Replacements in a minibinder against a transglutaminase-like superfamily protein

The target is a transglutaminase-like superfamily protein from Actinomycetes.

Target sequence: MSERVLIETGVAPPWYQWPAALCAVGIARVLAKLPPRRLRRALEFARRGARPATRQDALRARNAVVAVSMRCKGQWCLQRSIATALLCRMRGCWPDWCTGVRTQPFGAHAWVAVDGEPINENIKDIRSFHVVMTVPSL

Starting binder sequence: SEPLEELVFLLTKLTMNYGMEEASDAAQHNAEAFLALEALDDDDSDERKRLTKKAKKALRAIRAYYKKNAGEIRKADTRDFERAYDAYMS

In silico complex, binder last:
């Protein structure tokens, strides 16, 4: 599993956004335990009716998730990516939720992207990953 | 969709949650075979057979790793992997 050397730091969201961010993190922790087929279907269901996220939508959601959760700040990229997508959904939008692998050296990662651009990821590192499963915006 | 695609996603999830240390070479070989199979557009049946054999060999090694280390992995995750493995290998 690739791990970022630099711990991600985000600007804390306004106080009134914390309940939604914590809710998204809590739900994401549960969803991350599901088998892949159920996880994909749950995310596809959650995506229904959402507009495509803008880059700013996804960045703000990711920053909020990282700010309220120590796990999502660290190496729990699956939970972080799910929480980010869910928070976007609570705000009416959906980013491209992605998982993928890198073969040399082997690694696995989960992230969100908008218009093909990963959000707040090391661009050099993330370009080496091949998408395996995704729940993209509509 | 395809049993192999489901299995590769499950391996990705297990790698993110539990690591893959001694099985990392097998995981690399399985991922390489999977990506090559997805890129295979023509009717090259010999190459498809070779890549499938490579993927299955790698999966046997990955399965052996997870069986050996089952005590460190949630039983539900082990069950999910075994189900997907049996579906693909049958």
């Amino acid at each position: 599993m690739s791990e970022r050397v630099l711990i991600e730091t985000g600007v804390a969201p306004p106080w009134y956004q914390w309940p939604a961010a914590l809710c998204a993190v809590g739900i994401a922790r549960v969803l991350a335990k599901l088998p892949p087929r159920r996880l994909r279907r749950a995310l596809e269901f959650a995506r229904r009716g959402a507009r495509p996220a803008t880059r700013q939508d996804a960045l703000r959601a990711r920053n909020a998730v990282v700010a309220v959760s120590m796990r999502c700040k660290g190496q729990w990229c699956l939970q972080r990516s799910i929480a980010t997508a869910l928070l976007c959904r609570m705000r009416g939008c959906w980013p491209d939720w992605c998982t993928g692998v890198r073969t040399q050296p082997f690694g696995a990662h989960a992230w969100v992207a908008v218009d093909g651009e990963p959000i707040n990821e090391n661009i050099k590192d993330i370009r080496s990953f091949h998408v395996v499963m995704t729940v993209p915006s509509l | 969709s395809e049993p192999l695609e489901e299995l590769v996603f499950l391996l990705t999830k297990l790698t993110m949650n539990y690591g893959m240390e001694e099985a990392s070479d097998a995981a690399q070989h399985n991922a390489e075979a999977f990506l090559a199979l997805e890129a295979l557009d023509d009717d090259d049946s010999d190459e498809r057979k070779r890549l499938t054999k490579k993927a299955k060999k790698a999966l046997r090694a990955i399965r052996a790793y997870y069986k050996k280390n089952a005590g460190e992995i949630r039983k539900a995750d082990t069950r999910d992997f075994e189900r997907a493995y049996d579906a693909y290998m049958s």

All structures here are computed rather than measured, as is every judgment of whether a replacement strengthens, weakens or preserves binding.

1. The first candidate carries V8I in helix 1 of the binder, where Val8 rests against target Val132. V8I is predicted to be neutral for binding. Ile8 meets the same valine and nothing else, so its extra carbon appears to add little. The starting design remains the template, the best design so far on which each candidate is built.

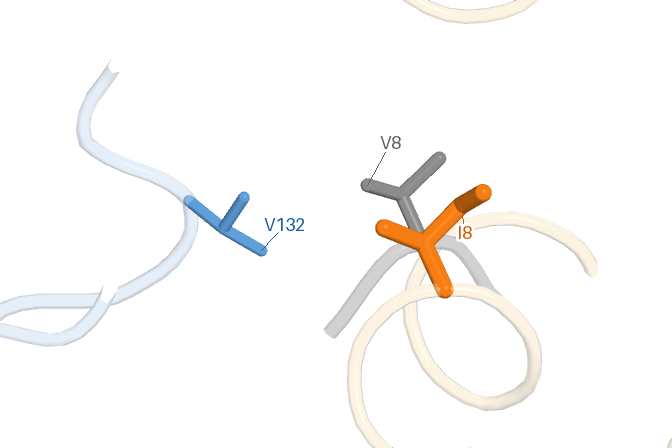
V8I beside target Val132, with the old side chain in gray, the new one in orange and the target in blue. Only one of the repeated predictions is pictured each time, with dashes for its possible hydrogen bonds; a bond that most other predictions lack is treated as absent in the text.

2. T15Y and D80V go in together. Thr15, in helix 1, touches target Phe106 and Ala108, and Asp80, in helix 4, touches target Pro35. In the model, the pair is likely a wash. Both new residues keep the old partners and Tyr15 adds target Gly107, while binder Met16 loses target Ala110. These small shifts may offset one another. The template is unchanged.

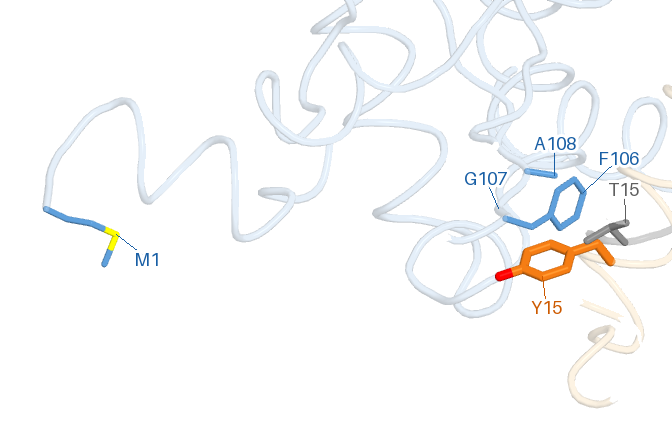
T15Y with target Met1, Phe106, Gly107 and Ala108.

3. D77G replaces a helix 4 aspartate that has no steady contact with the target. Its predicted consequence for complex formation is a large loss. The candidate cannot be placed reliably on the target, so contacts offer no explanation. Glycine favors helices poorly and may destabilize this part of the binder. Asp77 stays.

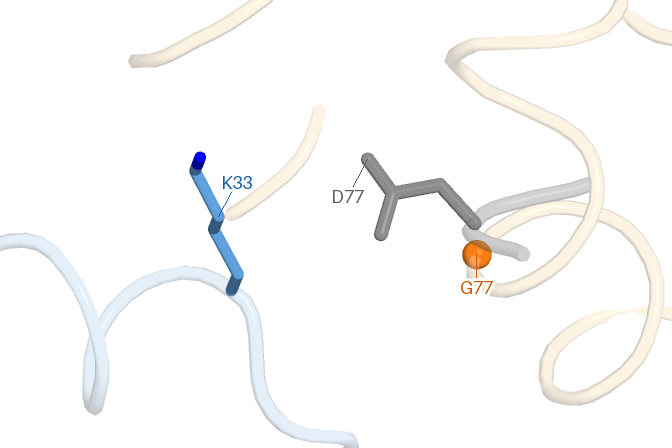
D77G near target Lys33.

4. K13Q alters helix 1, where Lys13 hydrogen-bonds to the backbone of target Ala32 and Leu34 and lies against target Leu78. K13Q is predicted to be strongly favorable for binding. Gln13 keeps the Leu34 bond and the Leu78 contact, lacks the Ala32 bond in this model, and adds target Pro36. Elsewhere, binder Thr12 gains target Val132, binder Met16 gains target Thr99, and binder Arg74 bonds to the backbone of target Lys33. Binder Val8 loses target Val132, and binder Phe9 loses target Leu39 and Thr99. A neutral amide plausibly suits this partly nonpolar site because it can bond to backbone without burying a charge. This candidate becomes the template.

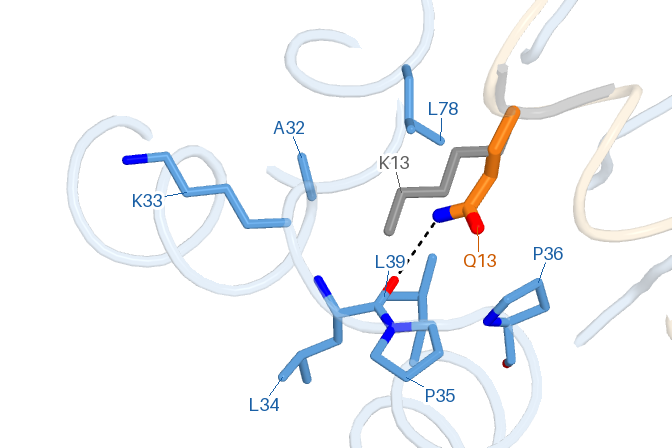
K13Q among target Ala32, Lys33, Leu34, Pro35, Pro36, Leu39 and Leu78.

5. E6Y replaces a helix 1 glutamate that lies against target Arg37 and forms a salt bridge with it. By prediction, E6Y is likely a major setback. No dependable bound arrangement emerges. The replacement both removes a charge and adds a bulky ring, so the salt bridge need not be the cause; the ring may simply fit poorly here. The template keeps Glu6.

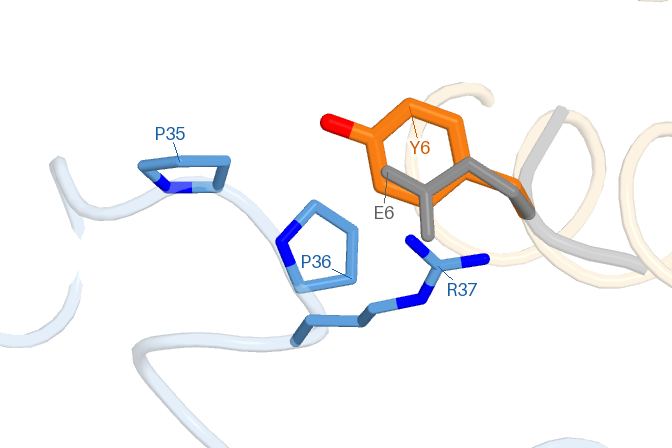
E6Y, laid onto the template's pose, with target Pro35, Pro36 and Arg37.

6. E21K reverses the charge of a binder loop residue with no lasting target contact. The computed effect on complex formation is a large loss. The model no longer settles on a binding mode, and no direct contact accounts for this. Altered electrostatics, within the binder or toward the target, is one possibility. Glu21 is retained.

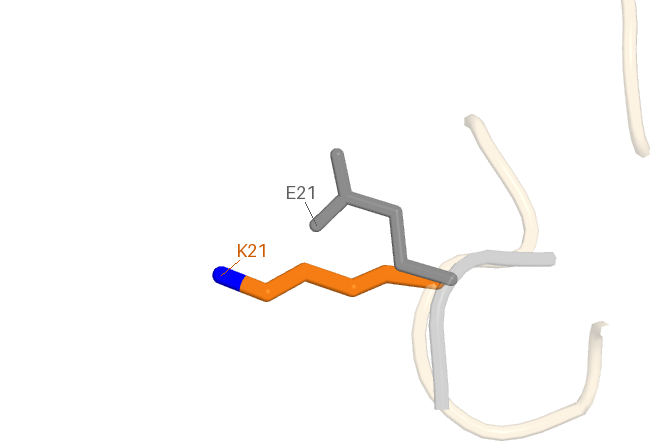
E21K, with no target residue close enough to be drawn.

7. This candidate combines F9L and A27L. Phe9, in helix 1, contacts target Pro36, Val132 and Met133, while Ala27, in helix 2, contacts target Phe106. The pair is predicted to be favorable for binding. Each leucine keeps exactly the partners of the residue it replaces, so the contacts alone do not explain the gain. A closer nonpolar fit at either site could be responsible, and neither replacement is tested alone. Both enter the template.

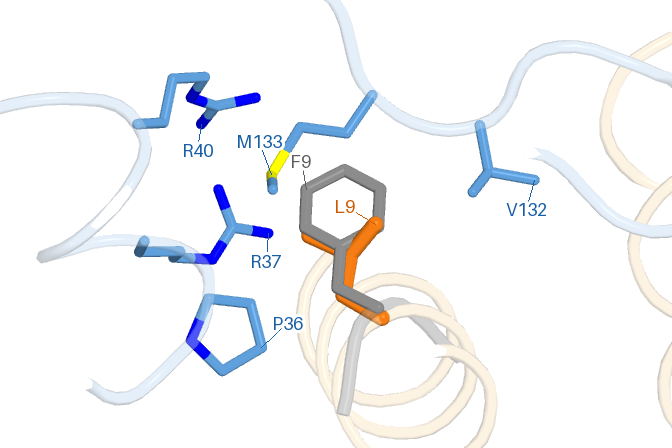
F9L with target Pro36, Arg37, Arg40, Val132 and Met133.

8. E5Y and L14N both fall in helix 1. Glu5 only grazes target Arg37, and Leu14 has no regular partner on the target. As modelled, the combination is likely an improvement. Tyr5 hydrogen-bonds to the backbone of target Val132, Asn14 makes no steady contact, and binder Gln28 picks up target Phe106. The new bond is a plausible contributor, although the effects of the two replacements cannot be separated. Both are carried forward.

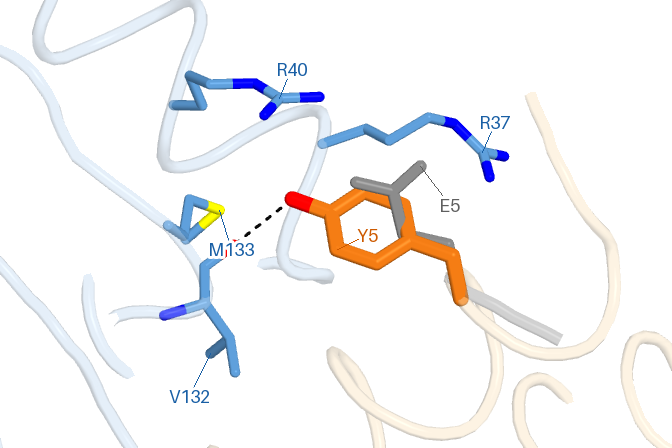
E5Y with target Arg37, Arg40, Val132 and Met133.

9. T15A is paired with T52V. Binder Thr15 sits against target Phe106 and Ala108, whereas Thr52, in helix 3, has no steady target contact. The pair makes no appreciable difference to predicted complex formation. Ala15 keeps Phe106 but loses Ala108, binder Gln28 loses Phe106, and Val52 finds no partner. The lost contacts seem to be minor ones. The template stands.

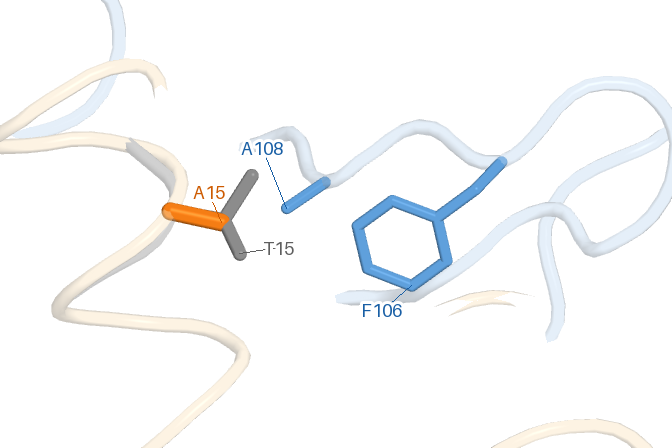
T15A beside target Phe106 and Ala108.

10. E6Q and T12Y are made together in helix 1. Glu6 forms the salt bridge with target Arg37, and Thr12 nestles against target Val101 and Val132. The pair is predicted to be strongly unfavorable for binding. No trustworthy complex is obtained. Tyrosine may be too large for the space threonine occupies, but this candidate alone cannot distinguish crowding from the loss of charge. Neither replacement is kept.

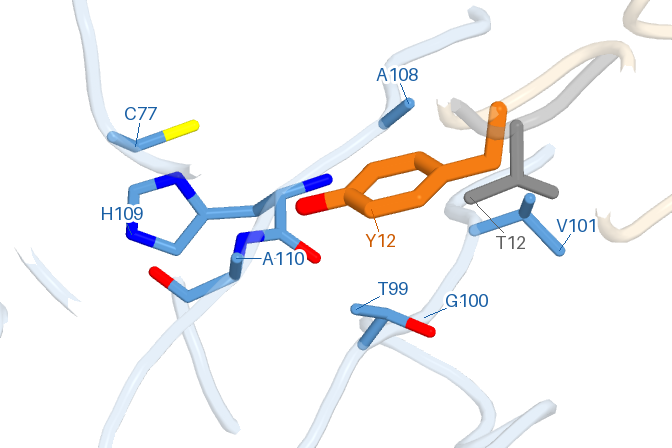
T12Y, laid onto the template's pose, with target Cys77, Thr99, Gly100, Val101, Ala108, His109 and Ala110.

11. D80F replaces binder Asp80, which in this template just brushes target Pro35. The calculation suggests that D80F is likely a wash. Phe80 makes fuller contact with the proline, but as with valine earlier, a nonpolar group here brings no evident benefit, perhaps because the site is peripheral. Asp80 remains.

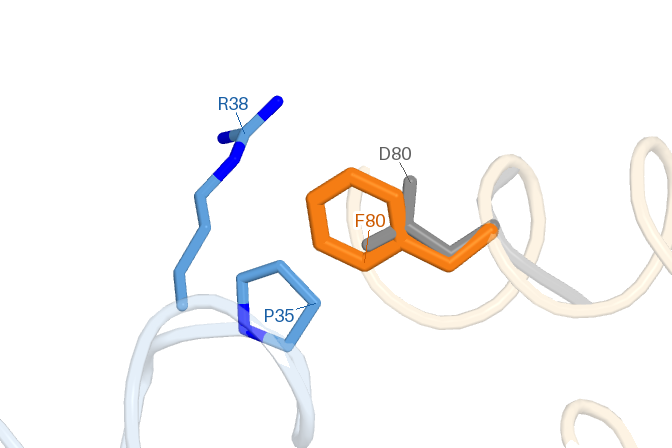
D80F with target Pro35 and Arg38.

12. T15A is now made alone, shortening the binder threonine that touches target Phe106 and Ala108. Predicted complex formation is essentially unchanged. Again Ala15 holds only Phe106, and binder Gln28 slips off that ring. With the earlier tyrosine candidate, this suggests that side-chain size matters little at position 15. The template keeps Thr15.

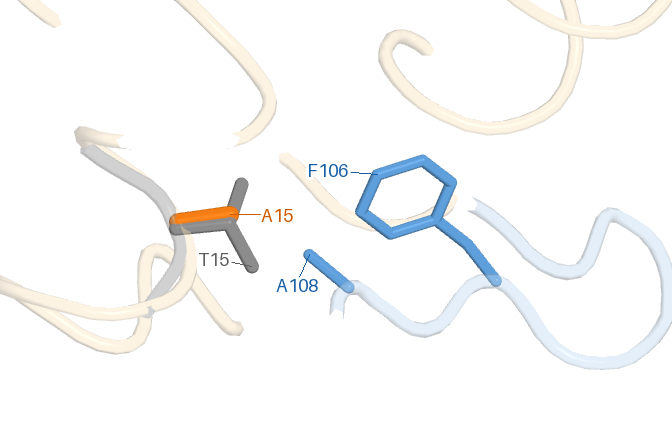
T15A with target Phe106 and Ala108.

13. V8R and Q28H come together. In the current template, Val8 touches target Val132, and Gln28, in helix 2, touches target Thr103 and Phe106. The pair is predicted to be neutral for binding. Arg8 still meets Val132, while His28 bonds to the Thr103 backbone and leans on target Gln104. Binder Tyr5 gains a hydrogen bond to target Arg40, but binder Leu9 and Thr12 both lose Val132. Polar gains may balance nonpolar losses. Neither replacement is adopted.

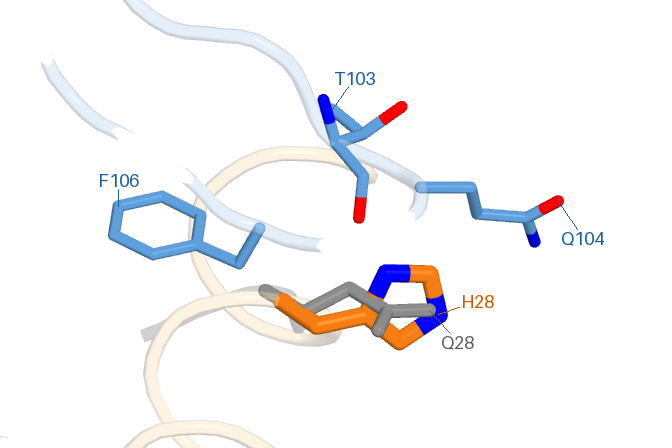
Q28H with target Thr103, Gln104 and Phe106.

14. L27I changes the branching of the binder leucine that lies on target Phe106. L27I is likely a wash, according to the model. Ile27 keeps that contact, while binder Ala31 loses its own with the ring. Binder Gln28 gains a bond to the backbone of target Thr103, and binder Glu6 settles against target Arg37. Either isomer appears to cover Phe106 adequately, and Leu27 stays.

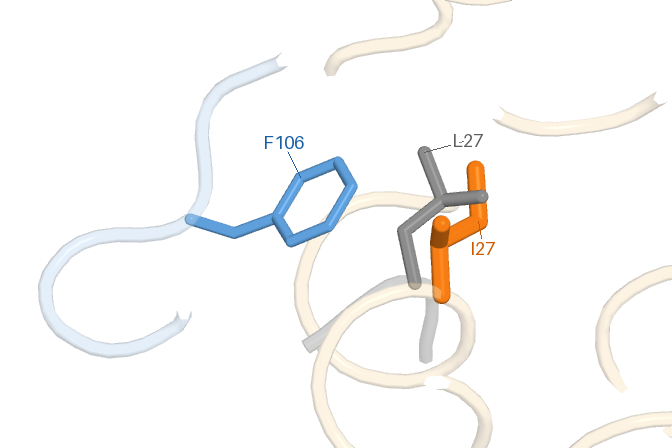
L27I against target Phe106.

15. L27M is combined with R74K. Binder Leu27 contacts target Phe106, and Arg74, in a binder loop, rests on target Lys33. The computed consequence for complex formation is negligible. Met27 stays on Phe106, binder Gln28 leaves it, and Lys74 hardly reaches Lys33. Methionine probably supplies much the same nonpolar surface as leucine. The template is unchanged.

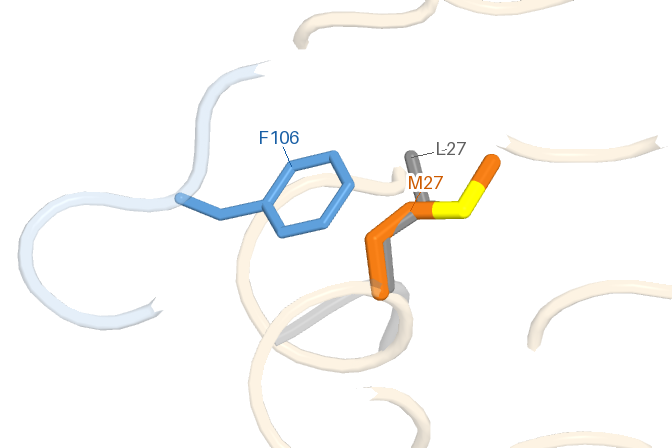
L27M against target Phe106.

16. Q28R and L35F both lie in helix 2, where Gln28 meets target Thr103 and Phe106 and Leu35 meets target His130. Together they are expected to be neutral for binding. Arg28 keeps both partners, and Phe35 keeps His130 while extending to target Val101 and Val132. Binder Ala31 loses Phe106. There seems to be room for the larger residues, but no net reward, and neither is carried forward.

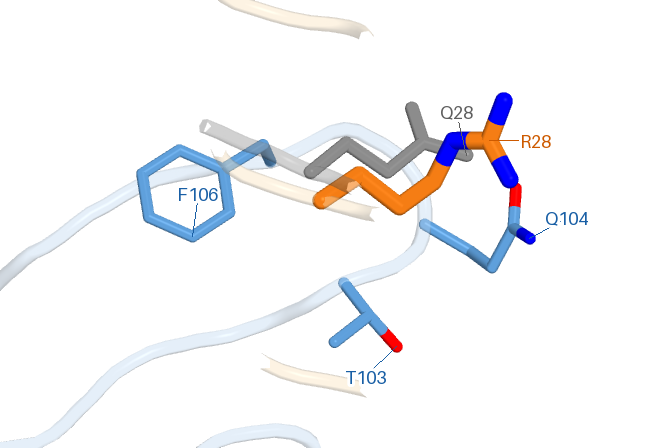
Q28R with target Thr103, Gln104 and Phe106.

17. R74P puts proline in place of the binder loop arginine that touches target Lys33. By computation, R74P is likely a wash. Pro74 has no persistent target contact, which suggests, in agreement with the lysine candidate, that the Lys33 contact is dispensable. Arg74 is retained.

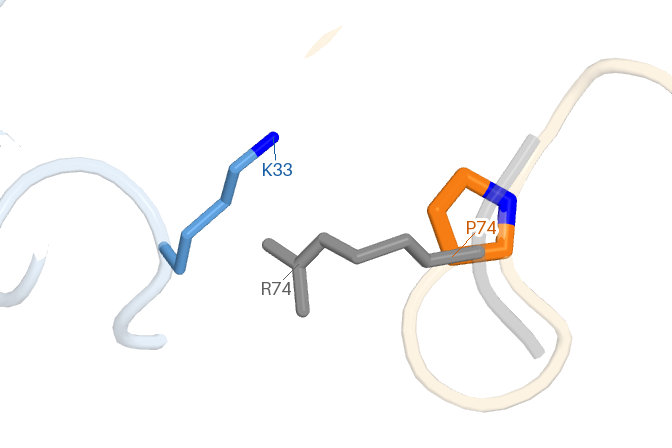
R74P near target Lys33.

18. E6Q is made alone, removing the binder charge that pairs with target Arg37. It makes no real difference to predicted complex formation. Gln6 only skims Arg37, so the salt bridge appears unnecessary. The large loss in candidate 10 therefore points to T12Y, alone or in combination with E6Q, and the loss with E6Y more likely reflects the ring than the missing charge. The template keeps Glu6.

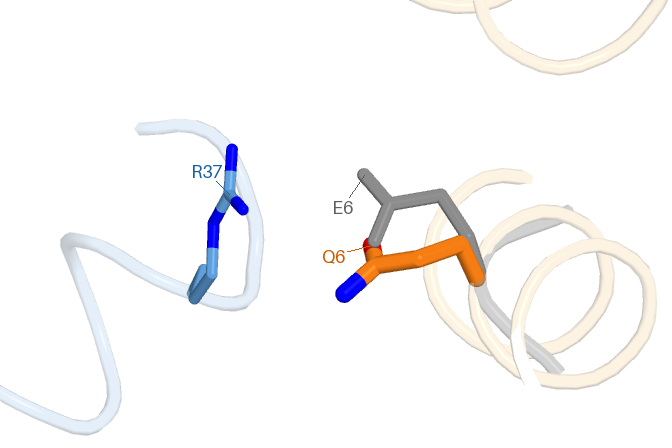
E6Q beside target Arg37.

The best design overall is candidate 8, which carries E5Y, F9L, K13Q, L14N and A27L. It is predicted to bind far better than the starting design, and its interface is modelled with confidence.

Final binder sequence: SEPLYELVLLLTQNTMNYGMEEASDALQHNAEAFLALEALDDDDSDERKRLTKKAKKALRAIRAYYKKNAGEIRKADTRDFERAYDAYMS

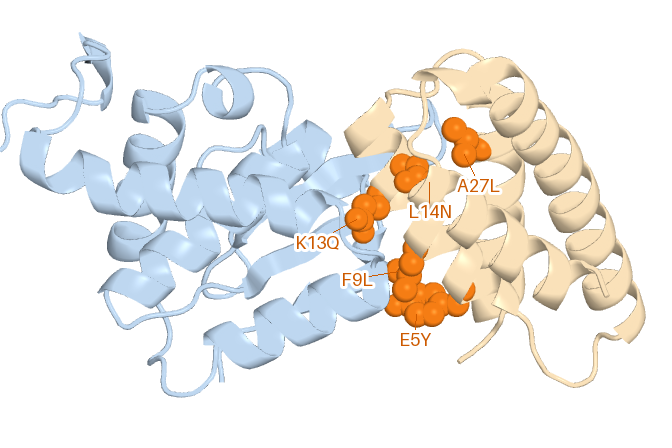
The whole final complex, with the target in pale blue, the binder in pale orange and the side chains that differ from the start as orange spheres.

The predictions favor a binder whose helix 1 combines nonpolar packing with neutral hydrogen bonds to the target backbone. The clearest preference is for glutamine over lysine at position 13. In the final model, Gln13 bonds to the backbone of target Ala32 and Leu34 and touches target Pro36 and Leu78, and binder Asn17 also bonds to Ala32. A small residue such as threonine appears to suit position 12, against target Val101 and Val132. Binder Met16 reaches target Cys77, Leu78, Thr99 and Ala108 through Ala110, though no alternative to it is tested.

Two further predicted gains belong to pairs. One is Leu9, on target Pro36, Val132 and Met133, together with Leu27 on target Phe106, where isoleucine or methionine seems to serve equally well. The other is Tyr5, bonded to the backbone of target Val132, together with Asn14. Binder positions 8, 15, 28, 35, 74 and 80 tolerate the replacements tried, and extra contacts there bring no predicted advantage.

The predictions disfavor tyrosine at binder position 6, where glutamate and glutamine both fit, and probably at position 12. They also disfavor glycine at position 77 and lysine at position 21, so a residue without steady target contacts is not necessarily free to change.